Scientist: This site on a DUF192 domain-containing protein from Alphaproteobacteria mixes exposed backbone and charged groups with methionines and aromatic rings. How does a nanobody satisfy both kinds of chemistry?

The target: MILHTASGVHRIDIEVAESDQEKAYGLMFRRSLGDDQGMLFPYPTAHEITMWMRNTFIPLDMIFIRADGIVHRVETDTEPHSERIIGSQGDVTGVLEMKAGSARRLGIKPGDRVEHSHFKAAAKR

The starting nanobody: QVQLQESGGGLVQAGGSLRLSCAASGSTSSINVTGWYRQAPGKEREFVAGILSDGSTIYADSVKGRFTISRDNDTVYLQMNSLKPEDTAVYYCAANTNPYILAHLLFDYWGQGTQVTVSS

Computed backbone of the complex, before any changes:
């Protein structure tokens, strides 16, 4: 996955949660995540996406991405084990989860562009 | 709407077994995952096990090899073997009906809970 931000072009090594089982599990129980690593949650149809941090041990940044690969919203420094509901606040087709602090370090903001075959394919439809 | 009713809780000695049942009613065809959470006094709710509509299962590490989740029609079972005092909690059945809120096992319907007490 390639991120285009004001600070430059960044390569992220991602796991992809394709199936419902992979999405249900997500990053739950994960004890560490590398600086250049993340998990992509791809969805076939643009929709409001809701997440929480229950059973999630490490703090995360959540990047909500529209069908055209444009960053819609960023939720930073999520609280481990929290039952607080975190929404995309708009229709998106993907969520990228990275360890907390990644969005600040890479300068990820709404309007930034994400390159991955999921979005390129969704945007062309 | 989905309603969930738990049963099968009780008092058991350490090393014993219990089988919890969760009967779902209402719009059960919309259920993506049914699972179990537990909460001991003074602790936060803890995920135990889940079963997806395709039959795949997810277990917390603390219960793997001891607990088995299964489904028969609209009833989900939790077979709990080799019970320990730390398994003492109120066990809640829960269900997810919305795939766009499924991540990290977010559940939108909850039962009232059934008490499990494991004596040493």

Colleague: Mainly through CDR3, helped by CDR2 and the framework. All structures and outcomes here are computed, not measured. Numbering runs sequentially along each chain, and every mutation is in the nanobody.

Scientist: Which way does A103E move binding?

Colleague: Predicted binding deteriorates. In CDR3, A103 rests against the target's F41 and M51, and the glutamate variant has no reliable placement. A larger, charged group may be hard to accommodate in this setting.

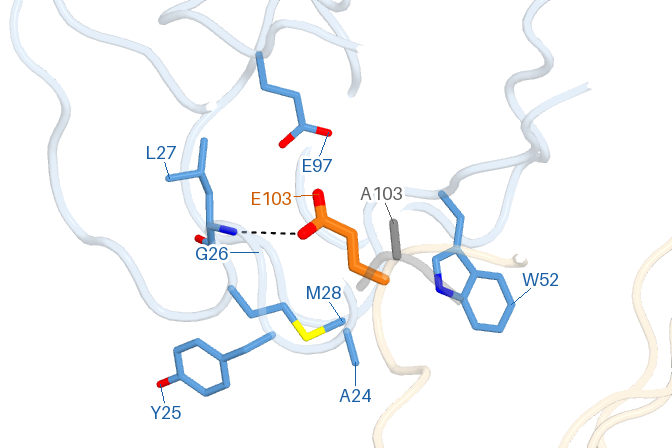
A103E near target M28, W52 and E97, with the old side chain gray, the new one orange and target residues blue. In every panel, a dashed line is a polar contact in that particular model; the description keeps to bonds found in a majority of the models.

Scientist: Is I58N tolerated?

Colleague: No, predicted affinity drops. I58 in CDR2 lies against the target's Y25. The variant's pose is uncertain, but a polar amide probably covers that ring less well.

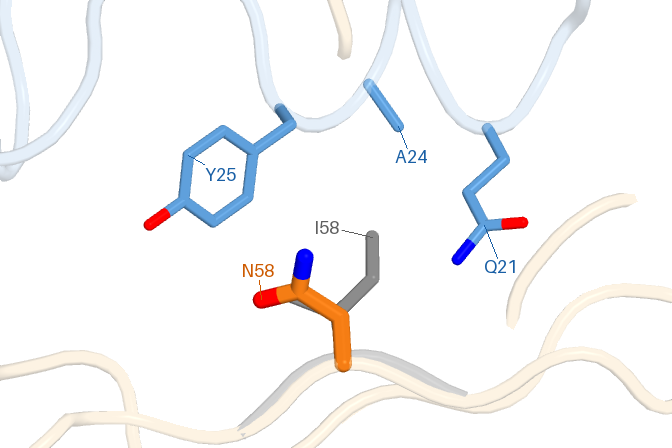
I58N overlaid on the earlier pose, with target Q21, A24 and Y25.

Scientist: Does L106S give the target a stronger partner?

Colleague: No, a weaker one in the predictions, with no dependable pose. CDR3's L106 nestles among target T50, M51, W52 and I85, and serine likely leaves that largely hydrophobic patch underfilled.

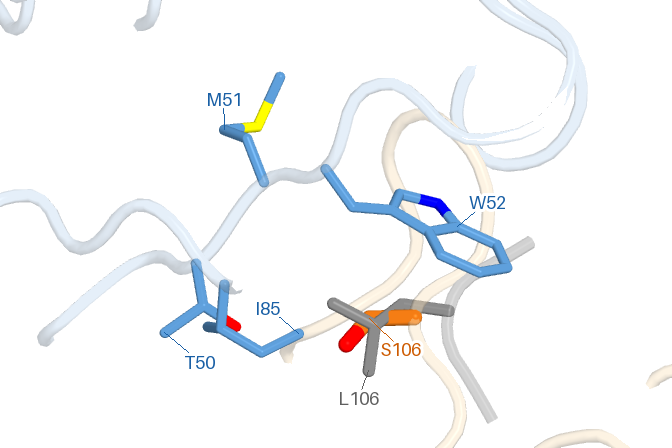
L106S with target T50, M51, W52 and I85.

Scientist: Will S56Q+I101V bind worse?

Colleague: Yes, it is expected to. S56 in CDR2 only grazes target Q21, while I101 in CDR3 leans on target T50. The new arrangement is unresolved, and neither mutation can be singled out.

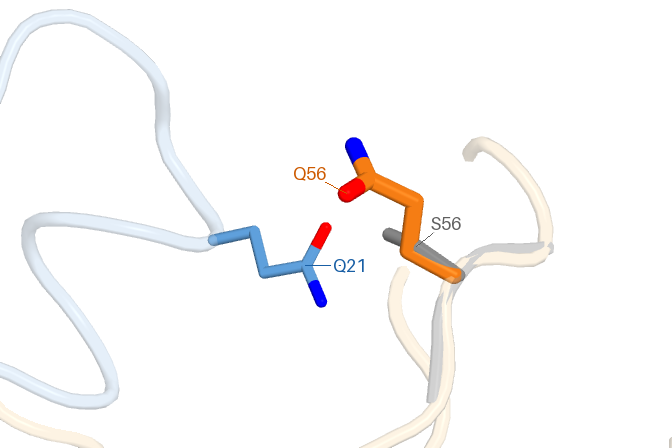
S56Q overlaid on the earlier pose, with target Q21.

Scientist: Is S56R+L106V an upgrade?

Colleague: No, a predicted downgrade, without a settled pose. Valine may not reach across leucine's patch, though the long, charged arginine near target Q21 could also be responsible.

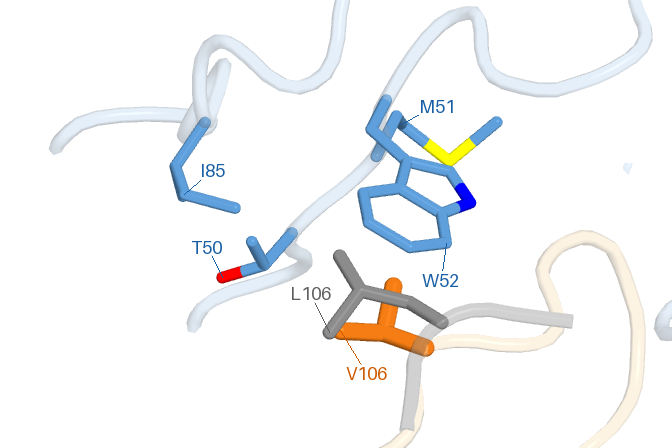
L106V overlaid on the earlier pose, with target T50, M51, W52 and I85.

Scientist: Does L102I+L105Y damage binding?

Colleague: It does; modelled binding suffers. In CDR3, L102 touches target D20 and A24, while L105 touches target A24 and M28 and hydrogen-bonds to A24, backbone to backbone. Altered branching or the phenol could interfere, but no trustworthy structure emerges.

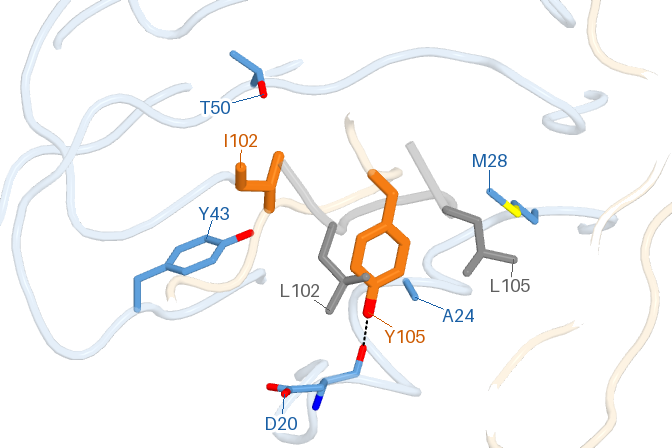
L102I+L105Y with target D20, A24 and M28.

Scientist: How does binding respond to L52F+L105F?

Colleague: Predicted binding improves, making this the current lead. F52 in CDR2 keeps leucine's contacts with target D20 and Q21 and adds A24. F105 keeps its backbone bond and packing and adds target Y25. The nanobody's D54 gains a hydrogen bond to target Q21, while its H104 loses one to target T56. Both rings plausibly cover the target's helix more fully, though their contributions are inseparable here.

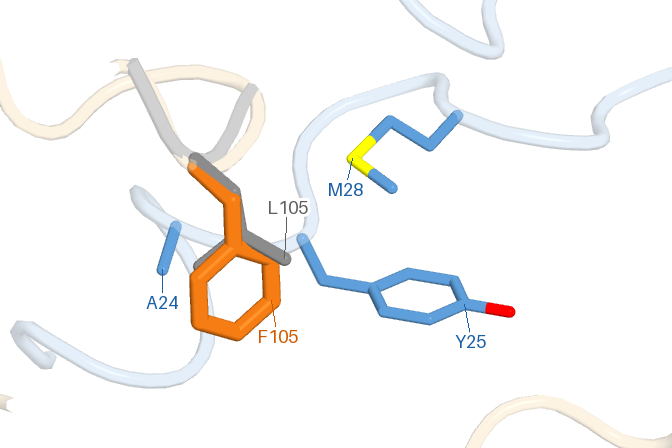
L105F with target A24, Y25 and M28.

Scientist: Is affinity preserved with I101G?

Colleague: Yes, and predicted affinity even rises sharply, so this becomes the current lead. Glycine gives up most of isoleucine's contact with target T50, yet H104 regains its bond to target T56, and framework R45 packs against target R54. I infer that less bulk or a freer backbone lets CDR3 seat better.

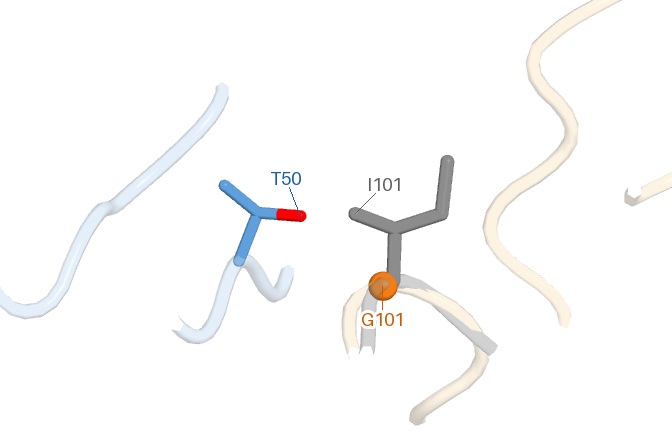
I101G with target T50.

Scientist: Does Y100N+F105G make a stronger partner?

Colleague: No, a far weaker one by prediction, with no clear docking. CDR3's Y100 lies against target Y43, T45 and H47 and pairs its backbone with T50. Removing both its ring and F105's probably strips away too much packing.

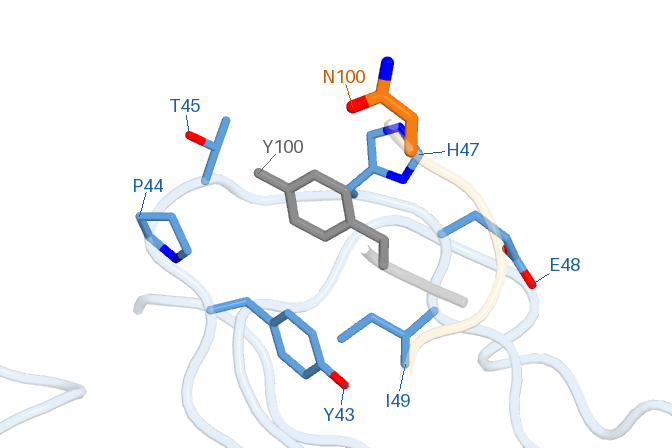
Y100N overlaid on the earlier pose, with target Y43, T45 and H47.

Scientist: Is N32F+F105L going to bind worse?

Colleague: Yes, much worse in the modelling. Position 32 in CDR1 makes no lasting contact with either side chain. Leucine at 105 loses target Y25, and framework E44, R45 and F47 lose packing on target H81, R54 and M28, respectively, although H104 gains target W52. That suggests the ring at 105 matters, but N32F could contribute.

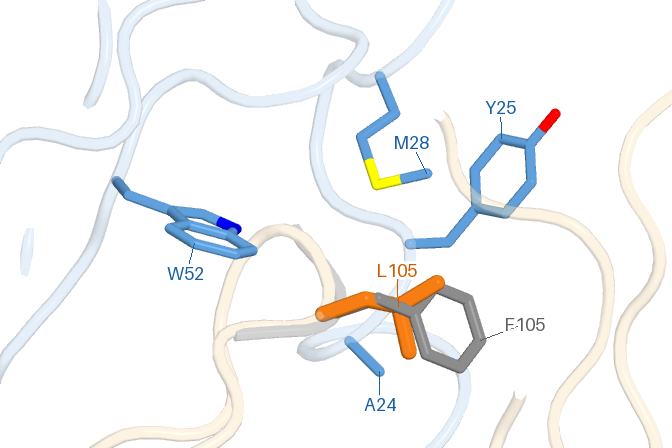
F105L with target A24, Y25, M28 and W52.

Scientist: Is G101V+L102G an upgrade on the current lead?

Colleague: No, a steep predicted downgrade, and the pose is doubtful. It restores bulk beside target T50 and removes leucine's packing on target D20 and A24. Either could hurt.

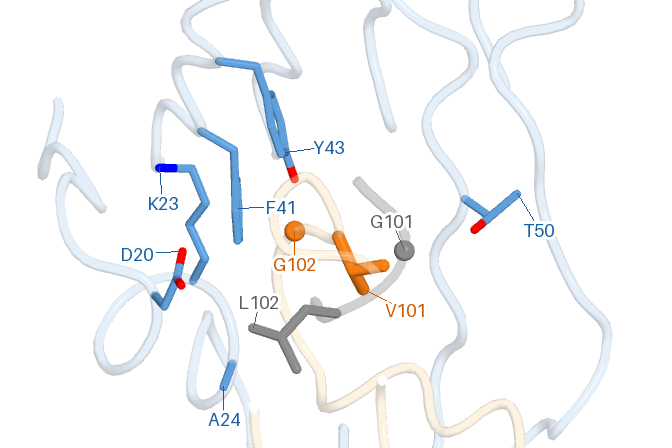
G101V+L102G overlaid on the earlier pose, with target D20, A24 and T50.

Scientist: Does F52I+H104M harm binding?

Colleague: It does; computed binding suffers badly, and the placement is unreliable. H104 in CDR3 hydrogen-bonds to the target's L27 and W52 backbone and to T56 and E97. Methionine cannot replace an imidazole's polar bonds, a likely cost, although F52's ring disappears too.

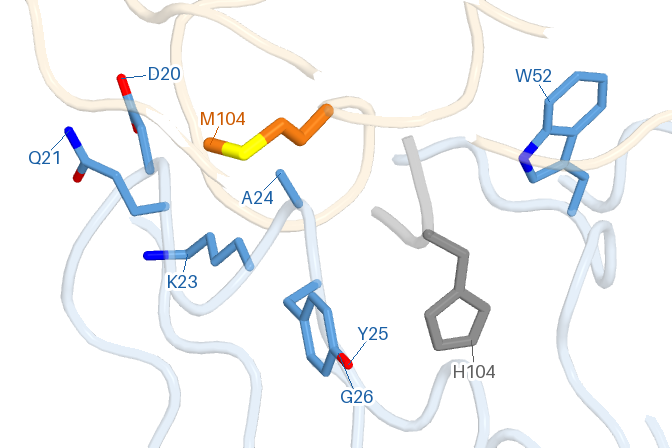
H104M overlaid on the earlier pose, with target K23, A24, G26 and W52.

Scientist: What does A103E do on the current lead?

Colleague: Predicted binding deteriorates severely, with no convincing pose. Here too, alanine seems to fit against target F41 and M51 more easily than glutamate.

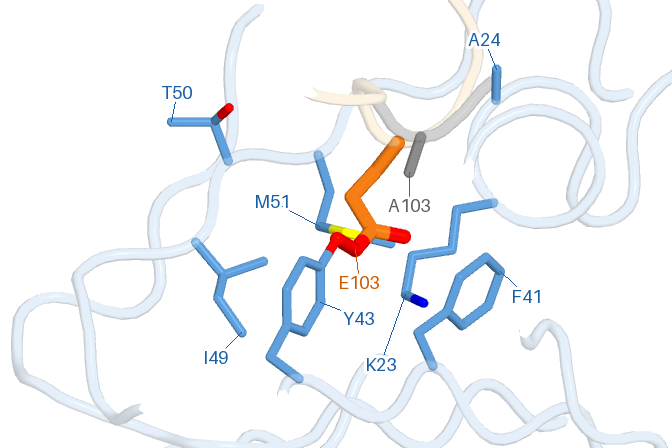
A103E with target F41, Y43 and M51.

Scientist: Is Y100M+F105D tolerated?

Colleague: No, the expected loss of affinity is large, and the geometry is undetermined. Methionine lacks tyrosine's flat face, and aspartate would bring charge to target A24, Y25 and M28. Either may be costly.

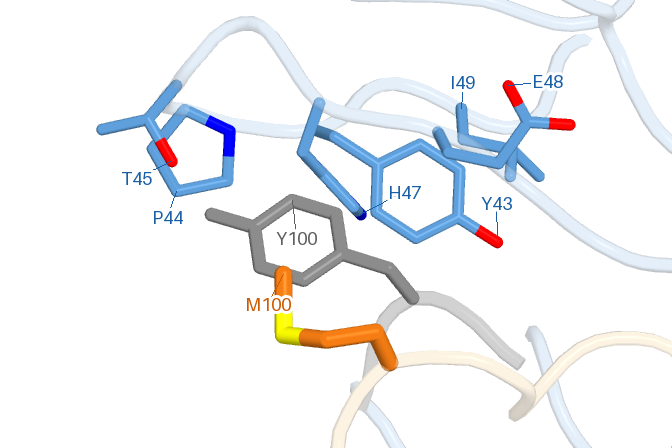
Y100M with target Y43, T45 and H47.

Scientist: Does N32I+A103E give the target a stronger partner?

Colleague: Yes, a stronger one is predicted, and it becomes the current lead. I32 reaches target D20, where asparagine had no stable contact. E103 keeps alanine's packing and hydrogen-bonds to target Y43, despite the like charge of target E97 nearby. The nanobody's E44, L102 and H104 gain packing on target R54, K23 and W52, respectively. H104 loses bonds to target K23 and T56, and R45 its packing on R54. Since A103E alone fares badly on the same lead, I32 may steady an arrangement that accommodates glutamate. N32I alone is untested, so glutamate's own value is unknown.

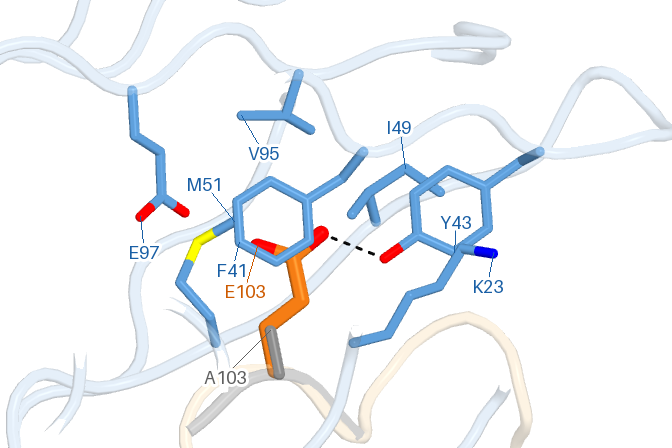
A103E with target F41, Y43, M51 and E97.

Scientist: Will Y100W+L106V bind worse?

Colleague: Yes, far worse by prediction, with no credible pose. Tryptophan may crowd target Y43 and H47, and valine may underfill leucine's patch, but the two effects cannot be separated.

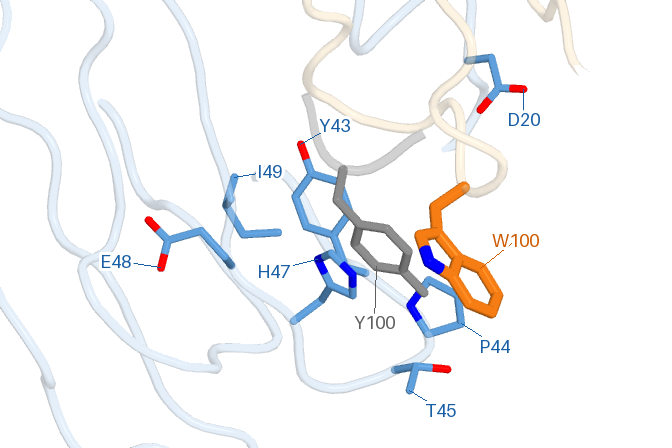
Y100W overlaid on the earlier pose, with target Y43, T45 and H47.

Scientist: Which design is best overall?

Colleague: The one carrying N32I+L52F+I101G+A103E+L105F. It is predicted to bind far better than the start, with a confidently modelled interface.

Its sequence: QVQLQESGGGLVQAGGSLRLSCAASGSTSSIIVTGWYRQAPGKEREFVAGIFSDGSTIYADSVKGRFTISRDNDTVYLQMNSLKPEDTAVYYCAANTNPYGLEHFLFDYWGQGTQVTVSS

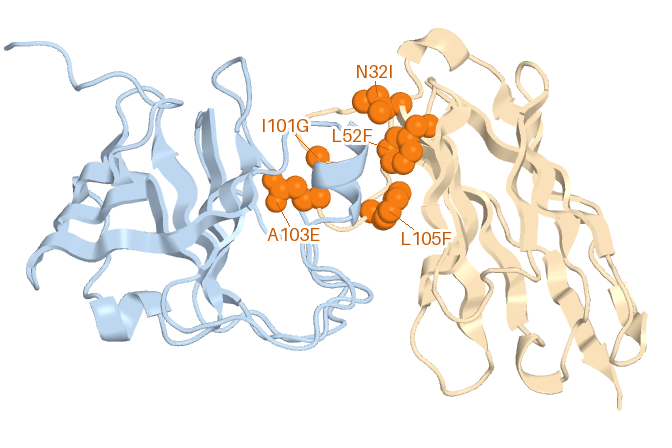
The final complex, target pale blue and nanobody pale orange, with side chains that differ from the start as orange spheres.

Scientist: What does this target want from a binder?

Colleague: The predictions favor a CDR3 with a polar center and hydrophobic flanks: H104 bonding to target backbone and E97, with Y100, L102, F105 and L106 packing around it. They favor glycine at 101, and phenylalanine at 52 and 105 with isoleucine at 58 along the target's helix. Framework E44 and R45 supply salt bridges to target R54 and E83, respectively, though neither is varied here.

They disfavor small polar replacements at 58 and 106, bulk at 101, and glutamate at 103 without isoleucine at 32. Variants replacing Y100, L102, H104 or F105 all fare worse too, but each carries a second mutation, so those cautions are less certain.